# Designing a helical minibinder for ribonuclease VapC

The starting design is a 72-residue minibinder with three helices, and it has no reliably predicted position on its target, ribonuclease VapC from Actinomycetes. All structures and binding outcomes here are computed predictions, with no experimental measurements behind them.

Target sequence: MRQEQFLVDASALVRLTRDDTAIEMWGRQLTAGLLAVCPVTELEILYSARSPAHRDELRTLLREAFTGVLVPDRVWERAADVQAAMTDRGTHRSAGPVDLLVAACAELLDLTLLHYDADFDAVAVVTGQRTRWLAEPGSIA

Starting design: MSEIEEYIEKVIDEVEENPELFDYYLEFFKKVVKEEAEKIEDPEERELYEKEGNRIIFFRFAEYARRKRRRR

This is the structural model for those sequences.
């Protein structure tokens, strides 16, 4: 039986990098190589860098500790289709463009989306993709 | 912190062979980080050191495990 693999959204990734309770909950999966990061999320994380040195440290952390994946060719088309479907339901403002791209990446790669952001619940209503909260909502900052 | 990181590298093979030892070594290294943090006089720096040290332990385990898998 194949172990479940996750694509880590920025909302979960930030908490994994700064909160020892969060990383303790997921550290075995991280060590086992089951937590993936795509380039879209890497850009989001590196946006928070305070200096060139800090950026290099963050980039090294993401590249060395997490499993890297590429953005699938059809991610833009899928993200747009999902946005259109959310618009039909009146919920399209619940997920921004970056969230849609990350969710589409997870869906197209058949990875469970690991997050800490209720916006992905609204996306999953449309896509039916697997999502997982990093921890019970509200239980960590 | 470099001493803790070096030690993690030495035990990674054992942890990969015996995954139950992950929790054992994790608690051991967290204790060492706490002892190092207690030498810091400023409470704010002490807390930051301990939090950063605990996070580094997990990421070093992941890095060294990944390096071992790539070199095999």

Each trial makes several substitutions in the incumbent, the best design so far, and is compared with it. Substitutions always refer to the binder.

## Trial 1: F58L and A65R

How would you characterise the effect of F58L and A65R on binding?

Result: Unfavourable; predicted binding suffers. Helix 3 trades an aromatic ring for leucine and a methyl group for a long, charged chain. Neither design docks convincingly, so contacts cannot explain the difference.

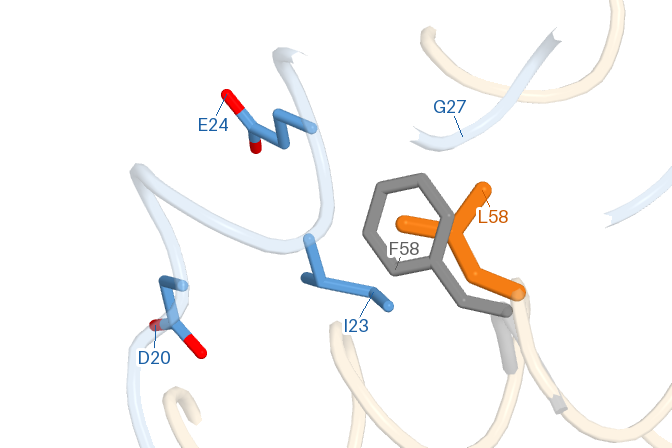
F58L near target D20, I23, E24 and G27, with the old side chain gray, the new one orange and target residues blue. These views use one predicted model apiece and draw its polar contacts as dashes; the text goes by what most predictions agree on, which may be fewer bonds.

## Trial 2: D23S, R55H, F58V and E63V

How does this variant compare with the incumbent?

Result: It is predicted to underperform. Helix 2 loses an acid, while helix 3 loses two charges and an aromatic ring. No dependable interface emerges to show which matters.

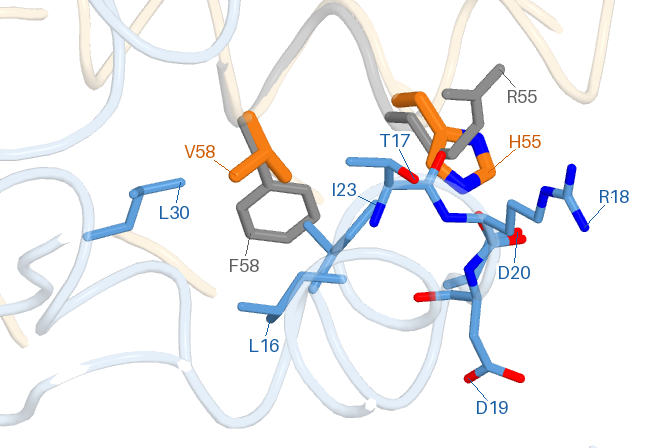
R55H and F58V near target L16 to D20, I23 and L30.

## Trial 3: F58L and R69L

What do F58L and R69L do to binding?

Result: They weaken predicted binding, and placement remains uncertain. Both variants carrying F58L fare worse, but each includes another helix 3 substitution, so the cause is unresolved.

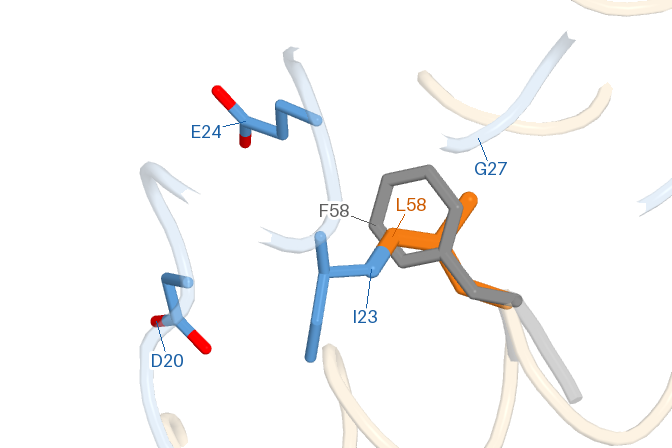
F58L beside target D20, I23, E24 and G27.

## Trial 4: F61N and R70Y

Do F61N and R70Y improve affinity?

Result: No, predicted affinity drops. On helix 3, a hydrophobic ring becomes a small amide and a positive charge becomes aromatic. There are no trustworthy contacts to compare.

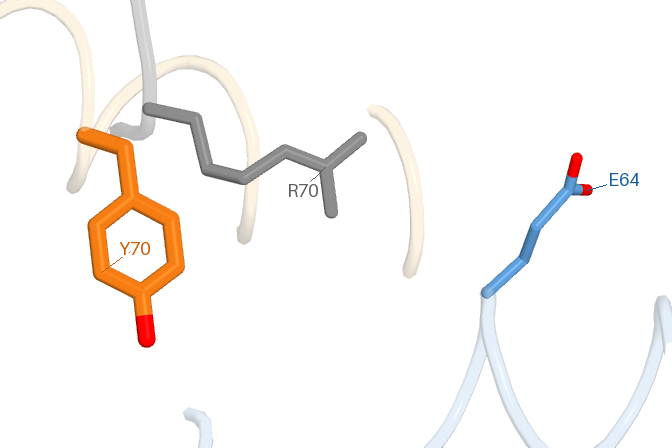
R70Y near target E64.

## Trial 5: F61M and R70N

In which direction do F61M and R70N move binding?

Result: Downward; modelled binding deteriorates. Methionine keeps binder position 61 hydrophobic and asparagine keeps position 70 polar, yet the binder still finds no clear placement.

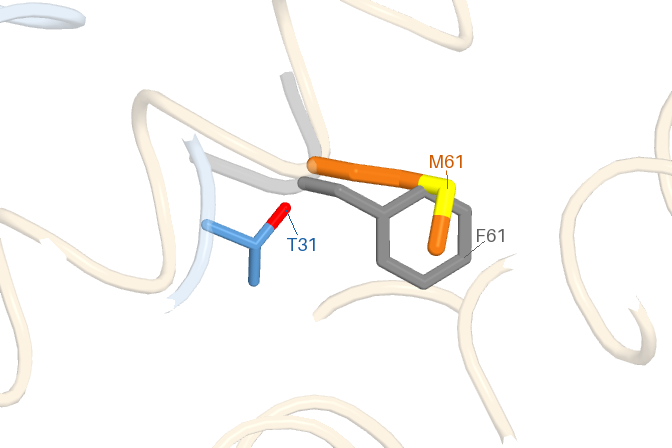
F61M near target T31.

## Trial 6: F61L and E63A

Is the effect of F61L and E63A on affinity positive, negative or null?

Result: Negative, as predicted by the model, with docking still unresolved. The binder's F61 ring may be useful, since its replacements all fare worse, though none is tested alone.

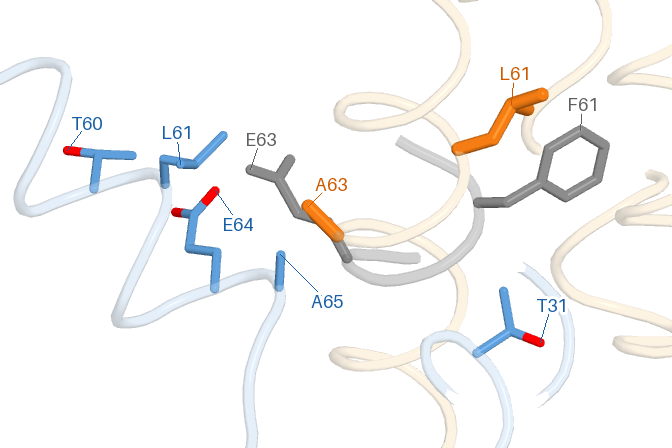
F61L and E63A near target T31, T60, L61, E64 and A65.

## Trial 7: F59K and E63F

What is the effect of F59K and E63F on binding?

Result: Unfavourable; computed binding suffers. Helix 3 gains a charge in place of one ring and a ring in place of another charge. Without a settled interface, the reason is unclear. The starting design remains the incumbent.

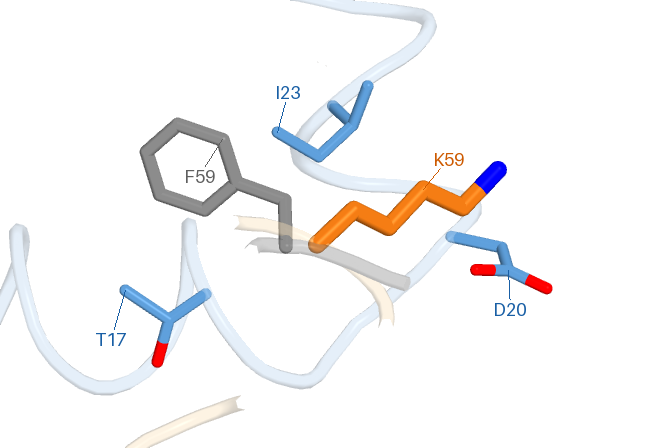
F59K near target T17, D20 and I23, with the old binder overlaid on the new pose.

## Trial 8: S2E, I12V, F22Y and R66K

How does this variant measure up against the incumbent?

Result: It is predicted to outperform it by a wide margin, and all four substitutions are carried forward. A well-defined pose appears. Binder Y22, on helix 2, rests against target G27, R28 and T31. Binder K66, on helix 3, hydrogen bonds to the backbone of target R63 and F66, where a helix ends and exposed carbonyls can suit a lysine.

Binder E2 and V12, on helix 1, make no lasting target contact. The interface pair is the likelier explanation, but no substitution is isolated.

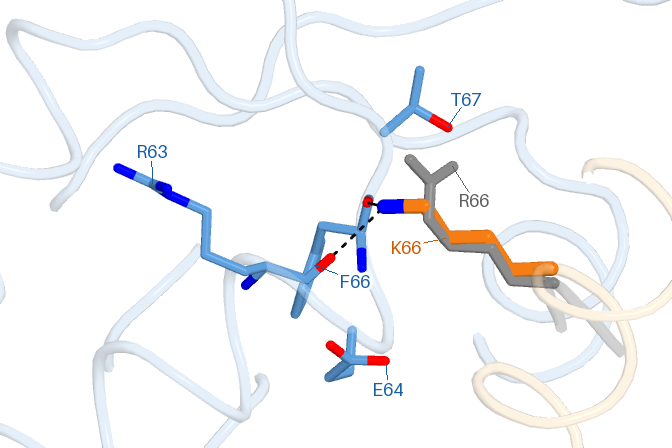
R66K near target R63, E64, F66 and T67.

## Trial 9: K51R and F58H

What do K51R and F58H do to binding?

Result: They strengthen predicted binding, and both join the incumbent. On helix 3, binder K51 only grazes target D20, whereas arginine lies against it. Binder H58 keeps the phenylalanine's packing on target I23 and E24, reaches G27 and hydrogen bonds to E24. A polar ring plausibly suits this partly greasy, partly acidic surface. Binder F61 also gains contact with target T31.

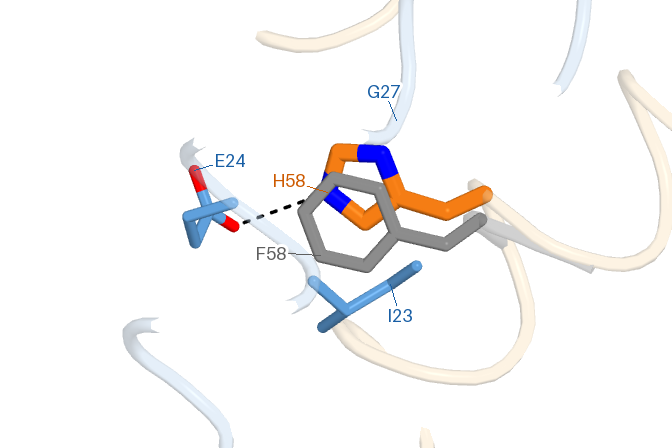
F58H beside target I23, E24 and G27.

## Trial 10: R55Q and A62W

Do R55Q and A62W raise affinity?

Result: No, predicted affinity drops sharply and the pose becomes unreliable. In the incumbent's helix 3, R55 forms a salt bridge with target D20. Binder A62 nestles against target L30 and A65, its backbone hydrogen bonding to T31. Tryptophan may be too bulky for so close an approach, although glutamine's contribution cannot be separated.

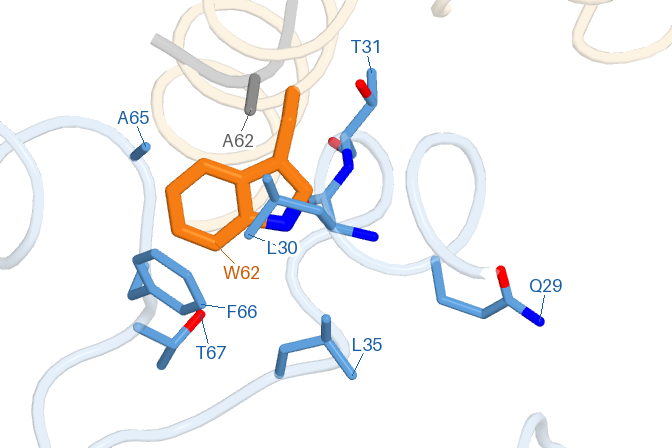
A62W near target L30, T31, L35 and A65, with the variant overlaid on the incumbent's pose.

## Trial 11: E16W, Y22R, F59Y and R70H

Which way does binding move with these substitutions?

Result: Steeply downward in the prediction, with no secure placement left. Binder E16 only brushes target T31, but the other replaced residues do more. Y22 packs against target G27, R28 and T31 and hydrogen bonds to the G27 backbone; F59 contacts target I23, L30 and L61; R70 pairs with target E64. Arginine beside target R28, or a hydroxyl in that hydrophobic patch, could each be costly.

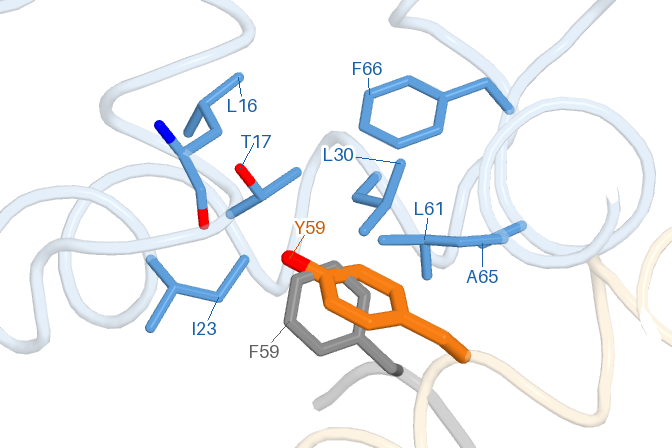
F59Y among target L16, I23, L30 and L61, with the variant overlaid on the incumbent's pose.

## Trial 12: E16I and R55I

Is the effect of E16I and R55I on affinity positive, negative or null?

Result: Strongly positive in the prediction, and both are carried forward. Binder I55 gives up arginine's salt bridge with target D20 but packs along target T17, R18, D19, D20 and I23. Binder F59 gains contacts with target L16 and T17, and binder L26 with target E24.

On helix 1, position 16 loses its faint touch on target T31. The gain probably reflects closer packing around position 55, outweighing the lost charge pair, though E16I may contribute indirectly.

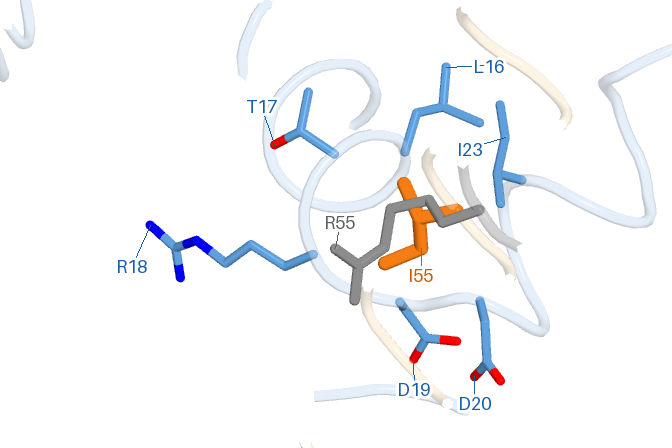
R55I beside target L16 to D20 and I23.

## Trial 13: Y22F, E63Q, K66L and R69N

How do these substitutions affect binding?

Result: Very unfavourably; predicted binding suffers greatly. Binder F22 keeps tyrosine's packing partners, and Q63 hydrogen bonds to target E64 while losing target A65. Binder L66 packs against target A65 and F66, but cannot supply lysine's hydrogen bonds to the target backbone. N69 loses arginine's bond to the backbone of target T31.

Binder A62 and F61 also lose their links to target T31, and L26 leaves target E24. The missing backbone bonds plausibly account for much of the decline.

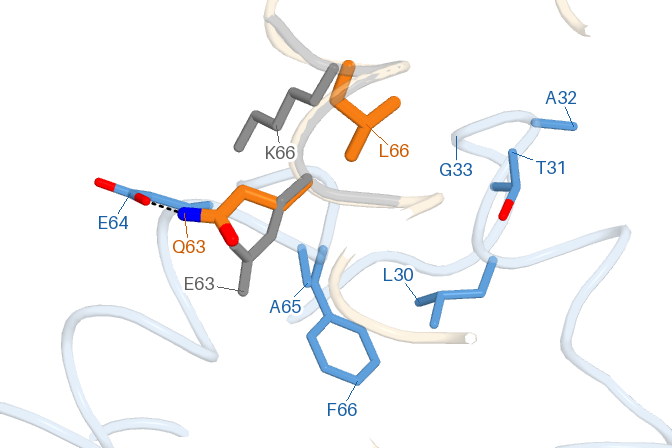
K66L and E63Q near target L30 to G33 and E64 to F66.

## Trial 14: L26S, E27F, R51K and R70Y

How does this variant fare against the incumbent?

Result: It is predicted to roughly match it, and the incumbent stays. On helix 2, L26S loses packing against target E24, while E27F removes a like charge near that same acid. Binder K51 still lies against target D20, which gains packing and a hydrogen bond from binder N54. R70Y gives up only a glancing contact with target R63 and E64. These effects may be small, or may cancel.

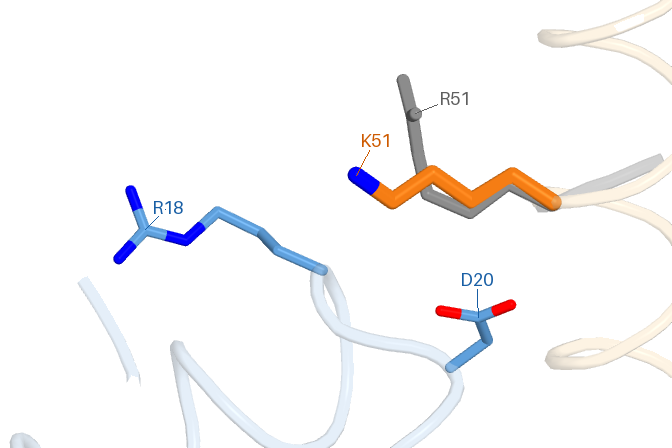
R51K near target R18 and D20.

## Trial 15: D23S and E63N

What do D23S and E63N do to binding?

Result: They greatly weaken predicted binding, leaving the pose uncertain. The incumbent's D23, on helix 2, forms a salt bridge with target R28, which serine cannot replace. Its E63 packs against target E64 and A65, where asparagine has less reach. Either loss could matter.

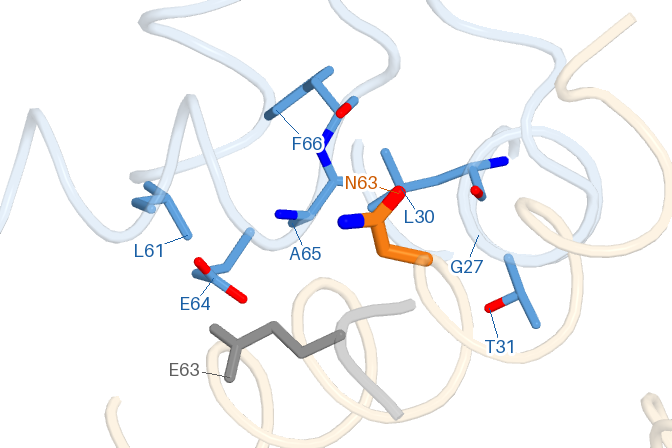
E63N near target L61, E64 and A65, with the variant overlaid on the incumbent's pose.

## Trial 16: E17D and E63M

Do E17D and E63M improve affinity?

Result: No, predicted affinity is about steady, and neither is kept. Binder position 17, on helix 1, stays out of stable contact. M63 retains glutamate's packing on target E64 and A65 and adds target L61. The negative charge at binder position 63 therefore seems dispensable, and the extra hydrophobic contact brings no evident gain.

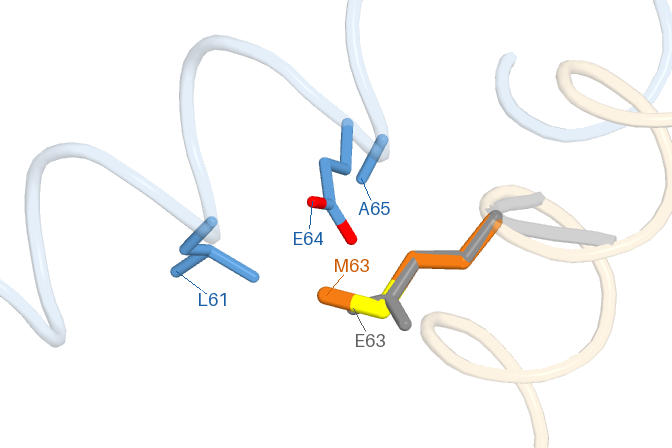
E63M beside target L61, E64 and A65.

## Trial 17: K30L and A62L

In which direction do K30L and A62L shift binding?

Result: Downward; modelled binding deteriorates badly and docking becomes unreliable. Leucine cannot reproduce the salt bridge from binder K30, on helix 2, to target E24. At binder position 62, it adds bulk where alanine fits against target L30 and A65. As with A62W, crowding is plausible, but the accompanying substitution prevents a firm attribution.

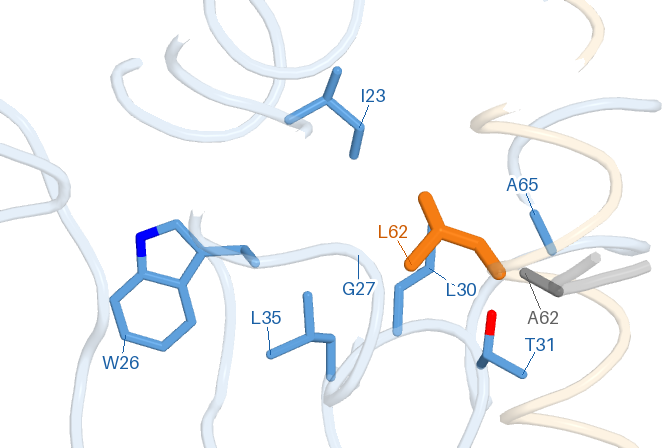
A62L near target L30, T31, L35 and A65, with the variant overlaid on the incumbent's pose.

## Trial 18: Y22W and R51L

Is the effect of Y22W and R51L on affinity positive, negative or null?

Result: Strongly negative in the prediction, and the defined pose is lost. Tryptophan may fit poorly where binder Y22 lies against target G27, R28 and T31. R51L also removes a positive charge beside target D20, where both lysine and arginine are accommodated.

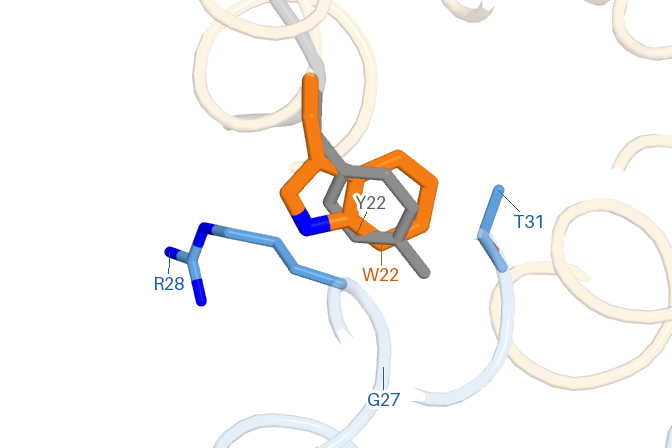
Y22W near target G27, R28 and T31, with the variant overlaid on the incumbent's pose.

## The final design

The best design comes from trial 12 and carries S2E, I12V, E16I, F22Y, K51R, R55I, F58H and R66K. It has a confidently modelled interface and is predicted to bind far better than the start.

Final sequence: MEEIEEYIEKVVDEVIENPELYDYYLEFFKKVVKEEAEKIEDPEERELYEREGNIIIHFRFAEYAKRKRRRR

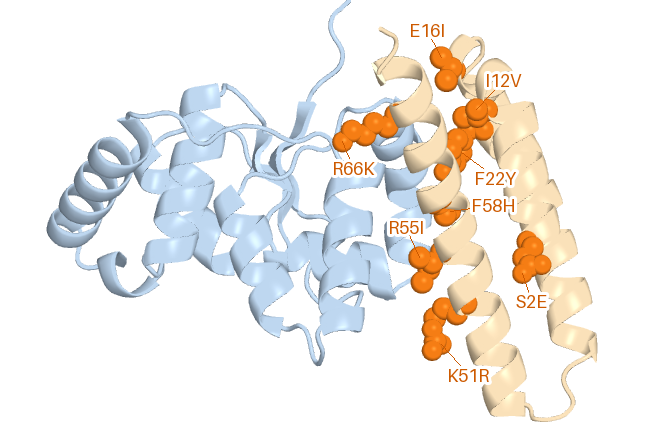
The final complex, with the target pale blue, the binder pale orange and side chains differing from the start as orange spheres.

## What this target wants from a binder

The predictions favor a hydrophobic centre on binder helix 3. I55 covers target T17 to D20 and I23, while F59 contacts target L16, T17, I23, L30, L61, A65 and F66. A small alanine at binder position 62 appears to let the backbone approach target T31, against which binder F61 and A65 also pack. Binder H58 offers a polar ring to target I23, E24 and G27, although its hydrogen bond is absent from the final model.

Around this centre, the predictions favor complementary charges: binder D23 opposite target R28, K30 opposite target E24, and arginine or lysine at position 51 beside target D20. They also favor binder Y22 against target G27, R28 and T31, and long hydrogen bond donors, K66 and R69, reaching the target backbone. Binder positions 26, 27 and 70 seem more forgiving, and position 63 accepts glutamate or methionine.

Because substitutions come in groups, these preferences are inferences. The predictions argue against bulk at binder position 62, added polarity at 59, arginine or tryptophan at 22, and removing the salt bridges at 23 and 30 or the hydrogen bond donors at 66 and 69.